Student: The target is a response regulator from Alphaproteobacteria: MTGPLFQKHILTVEDEPLVAMLLEDMLEQEGAIVVGPSMRLDQAMELAQTRKIDAAILDVNLGGQNSFALAELLKERGVPHLFVTGYGESVRSEAQTDAPILAKPFRVTEVRDVLVRLLSETAGR

The starting binder is a nanobody: QVQLQESGGGLVQAGGSLRLSCAVSGIKYSFNAMYWYRQAPGKQRELVAIIRRKGSTAYADSAKGRFTISRDNTKNTVYLQMDNLKPEDTAVYYCNAFDKSNEYWGQGTQVTVSS

Tutor: Every structure and outcome here is a computed prediction, and none comes from an assay.

Student: Numbering sequentially along each chain, does swapping the binder's tyrosine 59 to valine compromise binding relative to the starting design?

Tutor: No, it's a predicted improvement, and this candidate becomes the incumbent, the best design so far. Position 59 lies in the CDR2 loop, and both side chains only graze the target's Leu18. The contacts don't explain the gain.

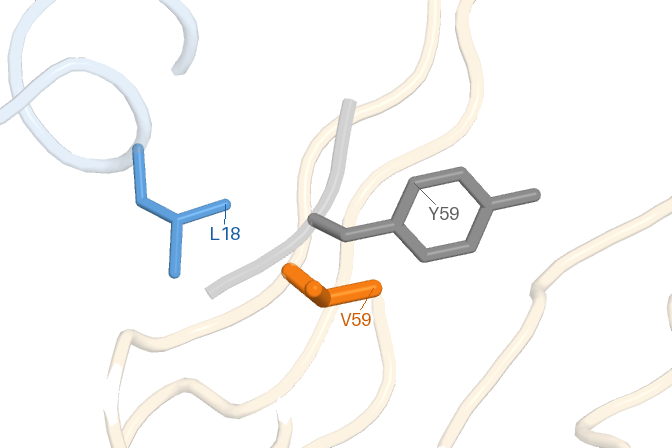
Tyrosine 59 to valine beside the target's Leu18, with the old side chain gray, the new one orange and target residues blue. These views use one predicted model apiece and draw its polar contacts as dashes; some don't hold up in repeat predictions, and the text doesn't count them.

Student: How does phenylalanine 98 to isoleucine alter the way the binder recognises the target?

Tutor: Predicted recognition worsens sharply, so Phe98 stays. In CDR3, its ring lies against the target's helical residues Leu22, Asp25, Met26, Gln29 and Val108, with a backbone hydrogen bond to Gln29. With isoleucine, the binder can't be placed reliably. A shorter, branched side chain probably can't fill the space that suits a flat ring.

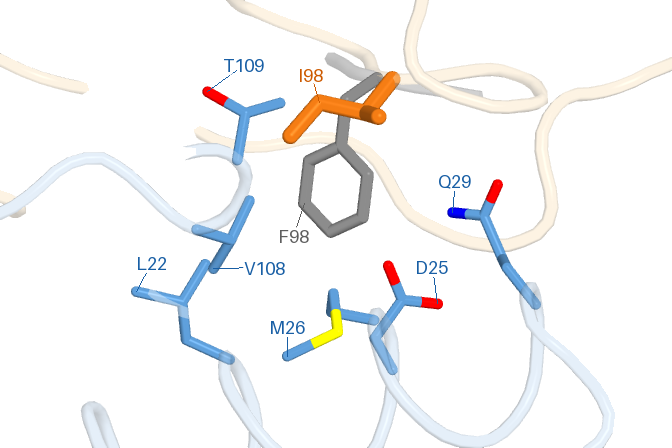
Phenylalanine 98 to isoleucine, with the target's Leu22, Asp25, Met26, Gln29 and Val108.

Student: Rate phenylalanine 98 to tyrosine as positive, negative or null for affinity.

Tutor: Negative, the predictions say, and the incumbent stands. Tyrosine keeps the target's Met26, Gln29 and Val108, reaches Thr109 and hydrogen-bonds to Glu30, but leaves Leu22 and Asp25. The binder's Leu47 picks up Leu22 instead. The hydroxyl seems to shift the ring, and the new bond apparently doesn't repay that.

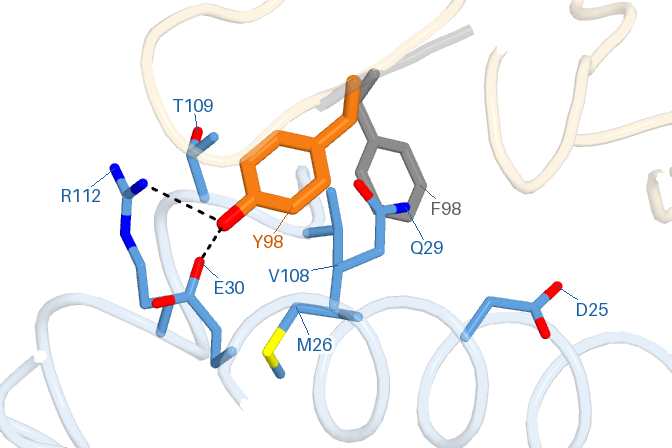
Phenylalanine 98 to tyrosine, with the target's Met26, Gln29, Glu30, Val108 and Thr109.

Student: Briefly: phenylalanine 98 to leucine and binding?

Tutor: Modelled binding is impaired, so the swap is dropped. Leucine retains the target's Val108 and the backbone bond to Gln29, but gives up Leu22, Asp25 and Met26. Other binder residues adjust, with Ala33 meeting Asp25 and Leu47 meeting Leu22. Being hydrophobic is probably not enough without the ring's reach.

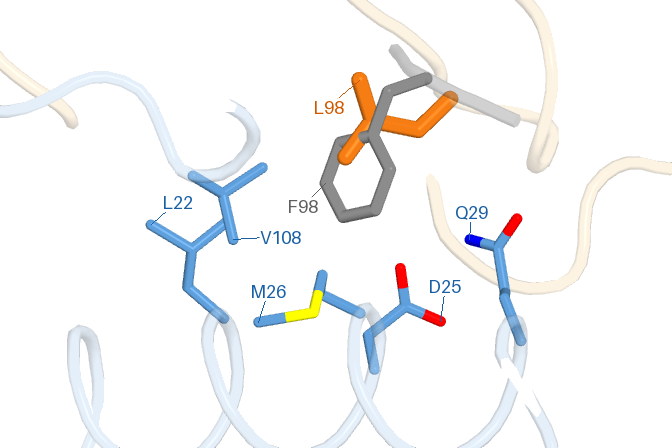
Phenylalanine 98 to leucine, with the target's Leu22, Asp25, Met26, Gln29 and Val108.

Student: How's binding affected by phenylalanine 98 to tryptophan?

Tutor: Very negatively in the prediction, and phenylalanine stays. The larger ring touches the target's Met26, Gln29, Glu30, Val108 and Thr109, but loses Leu22, Asp25 and the backbone bond to Gln29. It seems too bulky to sit where phenylalanine does.

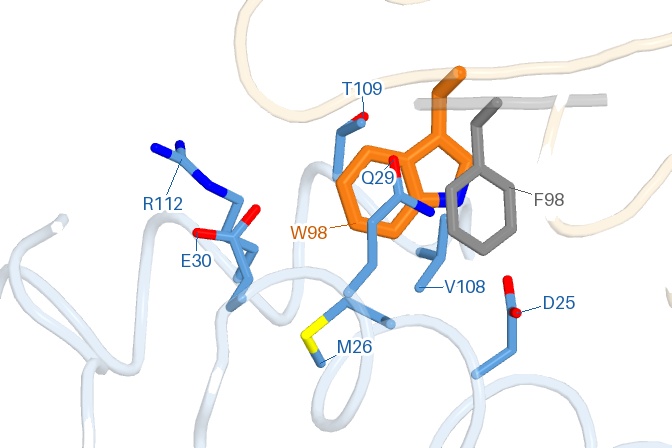
Phenylalanine 98 to tryptophan, with the target's Met26, Gln29, Glu30, Val108 and Thr109.

Student: What is the expected effect of glutamate 103 to proline on binding?

Tutor: It's expected to diminish binding greatly, so Glu103 is kept. In the incumbent, this CDR3 residue rests against the target's Arg107 and Thr109, putting an acid near a positive charge. With proline, no dependable complex emerges. Proline removes the charge and constrains the backbone, and either could be responsible.

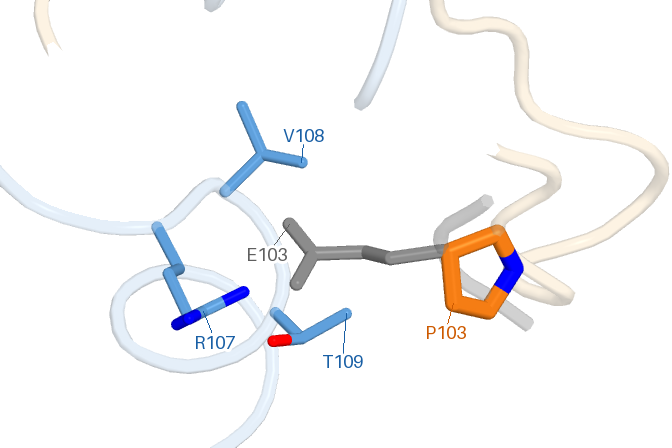
Glutamate 103 to proline, with the target's Arg107, Val108 and Thr109.

Student: Does aspartate 99 to asparagine compromise binding relative to the incumbent?

Tutor: No, predicted binding roughly matches, and the incumbent is retained. Asp99 in CDR3 only brushes the target's Gln29 and Arg112, and asparagine brushes Gln29. The negative charge appears to contribute little here.

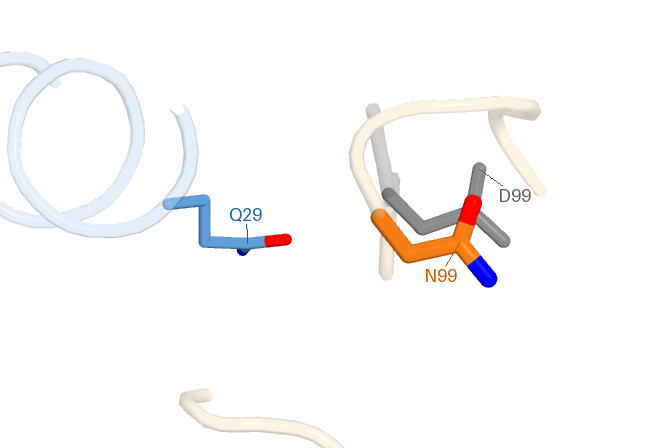
Aspartate 99 to asparagine beside the target's Gln29.

Student: How does phenylalanine 98 to glutamate alter recognition of the target?

Tutor: Computed recognition becomes far worse, and the swap is discarded. The ring's fit against the target's Leu22, Met26 and Val108 gives way to an uncertain placement of the whole binder. Burying a charge among those nonpolar side chains, close to the target's acidic Asp25, is likely to be costly.

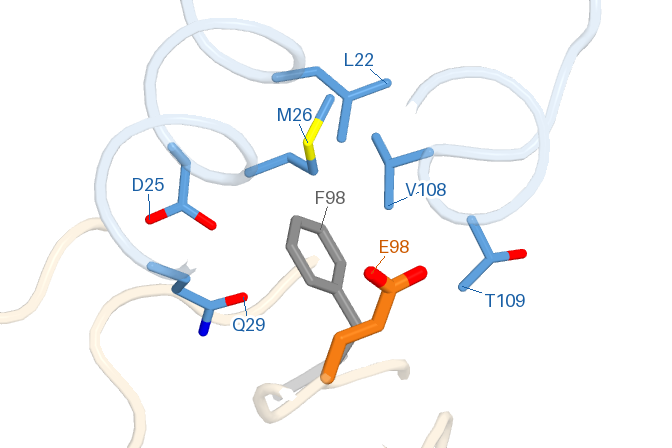
Phenylalanine 98 to glutamate, with the target's Leu22, Asp25, Met26, Gln29 and Val108.

Student: Rate threonine 57 to arginine together with valine 59 to alanine for affinity.

Tutor: Null, most likely, going by the prediction, so neither is adopted. Thr57 in CDR2 has no lasting contact, and arginine only skims the target's Met21. Alanine skims Leu18, as valine does. Both positions look peripheral, though a paired swap could hide opposing effects.

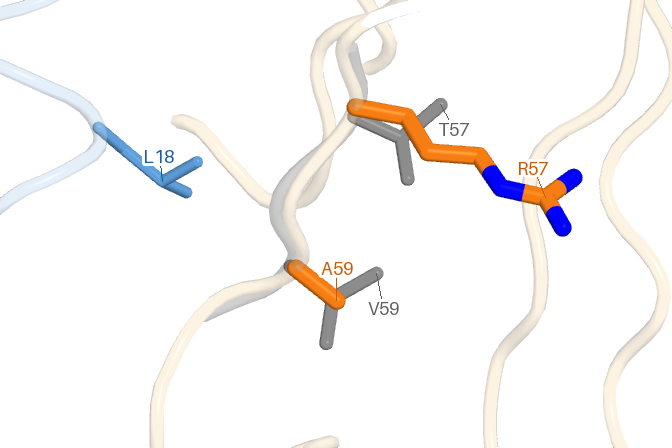
Threonine 57 to arginine and valine 59 to alanine, with the target's Leu18.

Student: Briefly: alanine 33 to arginine plus phenylalanine 98 to isoleucine?

Tutor: The pair severely impairs predicted binding and is set aside. Ala33 in CDR1 lightly touches the target's Asp25, so arginine might seem a natural partner, but this candidate has no trustworthy placement. Isoleucine at 98 does the same alone, so we learn little about the arginine except that it offers no rescue.

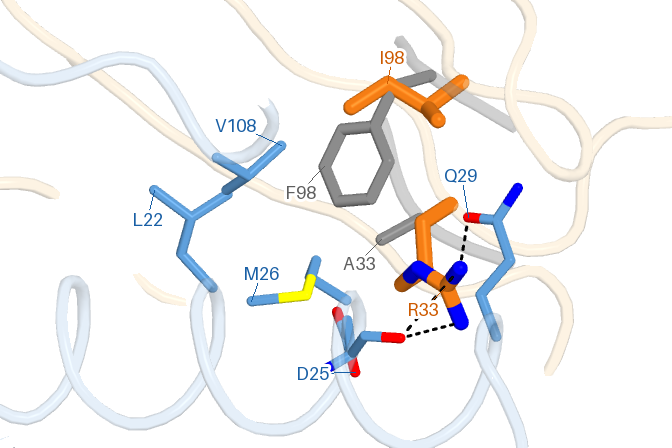
Alanine 33 to arginine and phenylalanine 98 to isoleucine, with the target's Leu22, Asp25, Met26, Gln29 and Val108.

Student: How's binding affected by tyrosine 35 to aspartate?

Tutor: Very negatively, as modelled, so Tyr35 stays. This CDR1 residue leans on the target's Leu22 and hydrogen-bonds to Asp25. With aspartate, the binder's position becomes uncertain. The swap removes both the ring and the hydrogen-bond donor, and it probably brings a repelling charge near Asp25.

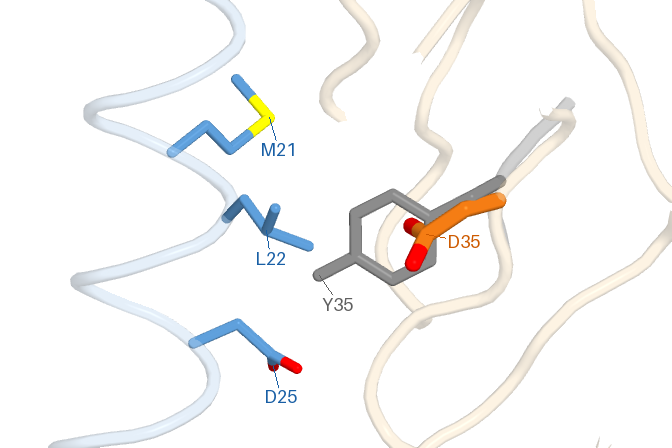
Tyrosine 35 to aspartate, with the target's Met21, Leu22 and Asp25.

Student: What is the expected effect of serine 56 to arginine?

Tutor: It's expected to enhance binding, and this candidate is the new incumbent. Serine in CDR2 hardly reaches the target's Met21, whereas arginine lies against it and forms a salt bridge with Glu24. A long side chain with a positive tip plausibly suits a helix that displays a nonpolar residue beside an acid.

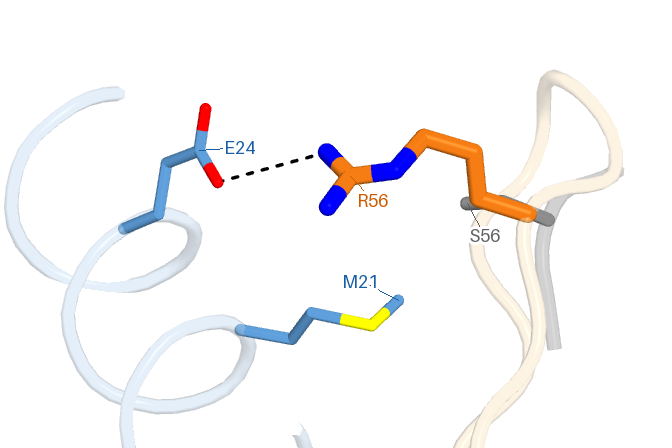
Serine 56 to arginine, with the target's Met21 and Glu24.

Student: Does alanine 58 to methionine, with aspartate 99 to serine, compromise binding relative to the incumbent?

Tutor: Yes, heavily in the prediction, and neither is kept. Ala58 in CDR2 touches the target's Leu18, and methionine adds Pro17 and Met21. But the binder's Arg56 loses its salt bridge to Glu24, Asn32 its hydrogen bond to Asp25, and Phe98 its contact with Leu22. Position 99 still just grazes Gln29. The methionine may wedge the binder out of place, although the pair doesn't isolate it.

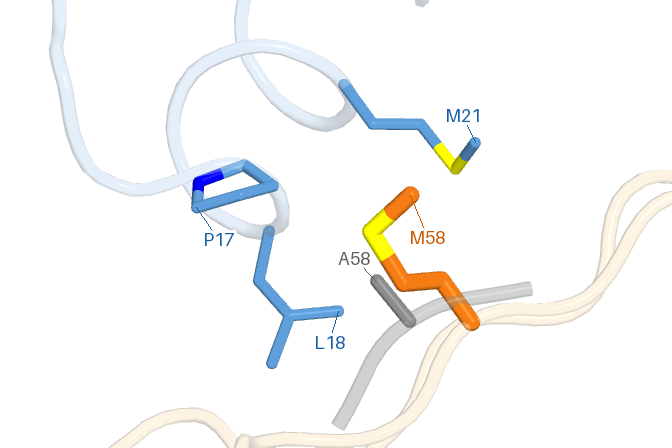
Alanine 58 to methionine, with the target's Pro17, Leu18 and Met21.

Student: How do arginine 52 to lysine and threonine 57 to tyrosine together alter recognition?

Tutor: Predicted recognition improves, and both enter the incumbent. Arg52 in CDR2 rests on the target's Met21 and pairs with Glu28. Lysine keeps those and also bridges to Glu24, while position 57 still only skims Met21. Elsewhere the binder's Asn32 gains a hydrogen bond to Glu28 and Ala33 settles against Asp25, while Ala58 leaves Leu18 and Glu103 leaves Thr109. Better charge pairing is a plausible reason, but neither swap can take the credit alone.

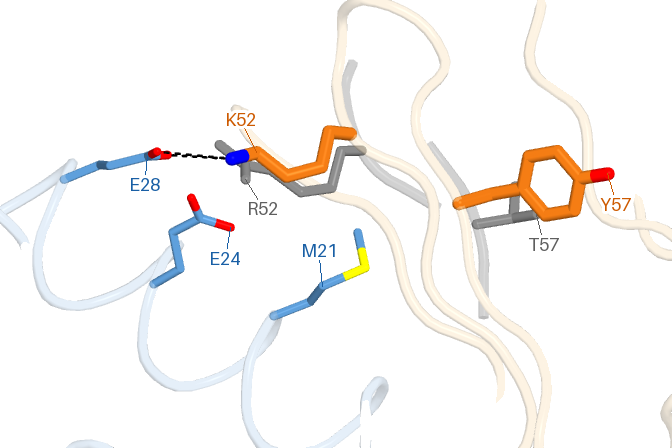
Arginine 52 to lysine and threonine 57 to tyrosine, with the target's Met21, Glu24 and Glu28.

Student: Rate phenylalanine 98 to leucine for affinity in this incumbent.

Tutor: Negative, by the prediction, so Phe98 remains. Leucine holds the target's Met26 and Val108 but loses Leu22, Asp25 and Gln29, backbone bond included. The binder's Asn32 and Lys100 also slip off Gln29. The changes in CDR2 don't seem to make the ring dispensable.

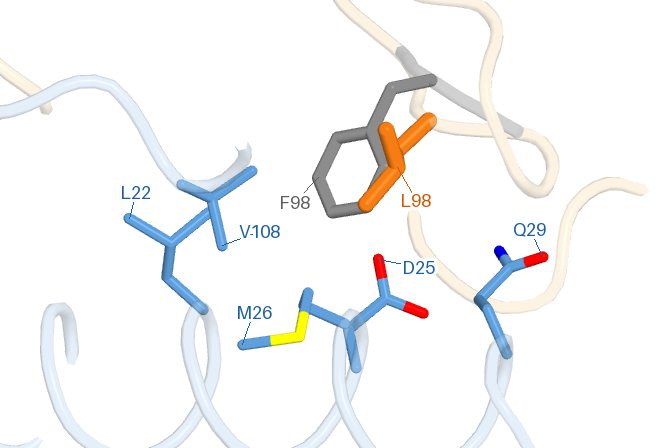
Phenylalanine 98 to leucine, with the target's Leu22, Asp25, Met26, Gln29 and Val108.

Student: Briefly: isoleucine 50 to phenylalanine and binding?

Tutor: It impairs computed binding by a wide margin, and Ile50 stays. In CDR2, isoleucine nestles against the target's Leu18 and Met21, while phenylalanine keeps only Met21. The binder's Lys52 also loses Met21 and its bridge to Glu24, and Asn32 loses its bond to Glu28. The ring is probably too big for this spot and displaces its neighbours.

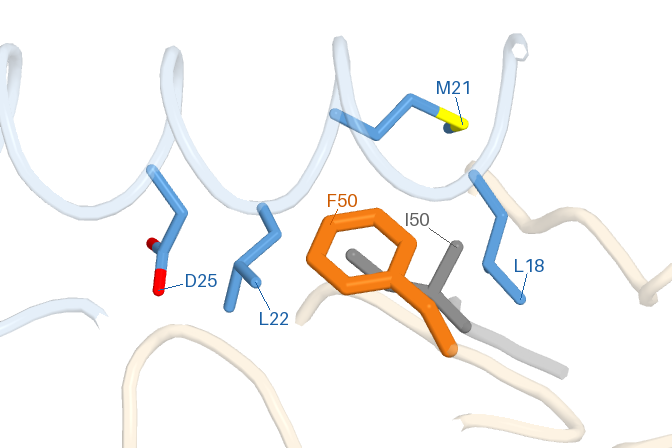
Isoleucine 50 to phenylalanine, with the target's Leu18, Met21, Leu22 and Asp25.

Student: How's binding affected by aspartate 99 to phenylalanine?

Tutor: It isn't, really, in the prediction, so the incumbent holds. Either side chain merely brushes the target's Gln29. The binder's Asn32 and Lys100 lose their contact with Gln29 at no evident cost. Taken with the asparagine result, this suggests that position 99 is tolerant.

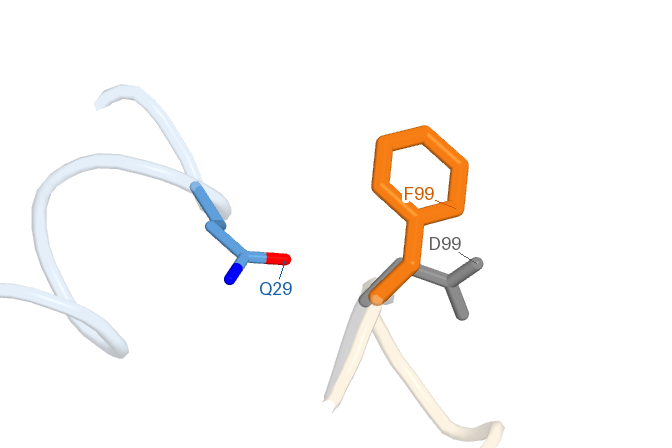
Aspartate 99 to phenylalanine beside the target's Gln29.

Student: What is the expected effect of arginine 56 to alanine?

Tutor: It's expected to have little effect, and Arg56 is carried forward. Alanine gives up the salt bridge to the target's Glu24 and hardly touches Met21, while the binder's Ala58 regains Leu18. Arginine helps when it replaces serine, but Lys52 now also pairs with Glu24, which may make it redundant. What a contact is worth can depend on its neighbours.

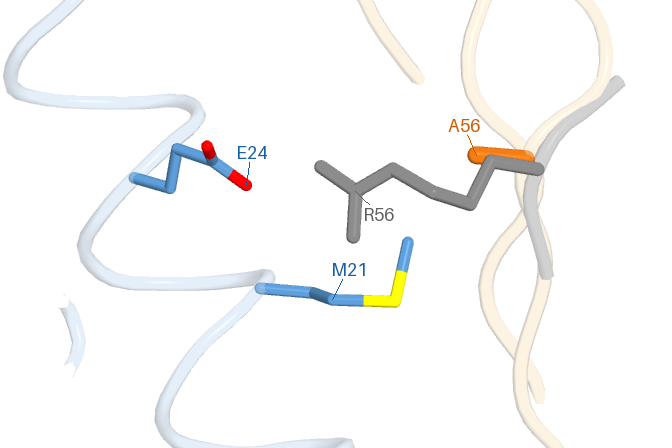
Arginine 56 to alanine, with the target's Met21 and Glu24.

Student: Does valine 59 to tyrosine, with phenylalanine 98 to tyrosine, compromise binding relative to the incumbent?

Tutor: Yes, predicted binding is weaker, and both are dropped. Position 59 grazes the target's Leu18 either way. Tyr98 gains Thr109 and hydrogen bonds to Glu30 and Arg112, but loses Leu22, Asp25 and the backbone bond to Gln29. Tyrosine is the less favored residue in the separate comparisons at each position, so both may contribute.

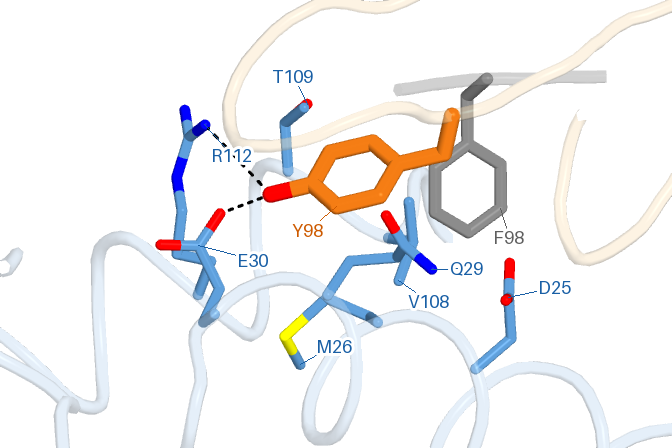
Phenylalanine 98 to tyrosine, with the target's Met26, Gln29, Glu30, Val108, Thr109 and Arg112.

Student: Which design comes out best overall?

Tutor: The one carrying tyrosine 59 to valine, serine 56 to arginine, arginine 52 to lysine and threonine 57 to tyrosine, all in CDR2. It is predicted to bind far better than the starting design, and its interface is modelled with confidence.

Its sequence is: QVQLQESGGGLVQAGGSLRLSCAVSGIKYSFNAMYWYRQAPGKQRELVAIIKRKGRYAVADSAKGRFTISRDNTKNTVYLQMDNLKPEDTAVYYCNAFDKSNEYWGQGTQVTVSS

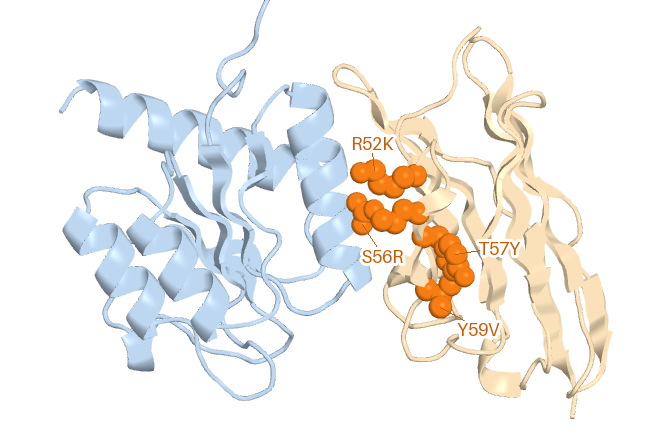
The whole final complex, with the target pale blue, the binder pale orange and the side chains that differ from the start as orange spheres.

Student: So what does this target want from a binder?

Tutor: The predictions favor closely fitted nonpolar side chains on its helical face, with polar partners for the nearby acids. The clearest preference is phenylalanine at binder position 98, spanning the target's Leu22, Asp25, Met26, Gln29 and Val108. Every replacement tried fares worse, even those that add hydrogen bonds. The binder's Tyr35 supplies a ring for Leu22 and a donor for Asp25, while the compact Ile50 covers Leu18 and Met21.

Around that core, they favor positive charge facing the target's Glu24 and Glu28, supplied by the binder's Lys52, with Arg56 apparently optional once that lysine is present. The binder's Asn32 hydrogen-bonds to Asp25 and Glu28, Lys100 meets Gln29 and Glu30, and in the framework Leu47 touches Leu18 while Gln44 meets Tyr87 and Pro105, though none of these is tested by a swap. Binder position 99 looks permissive, and valine is preferred to tyrosine at 59.

The predictions argue against an acid at binder position 35 or 98, a smaller or larger side chain at 98, proline at 103, and added bulk at 50 and possibly 58.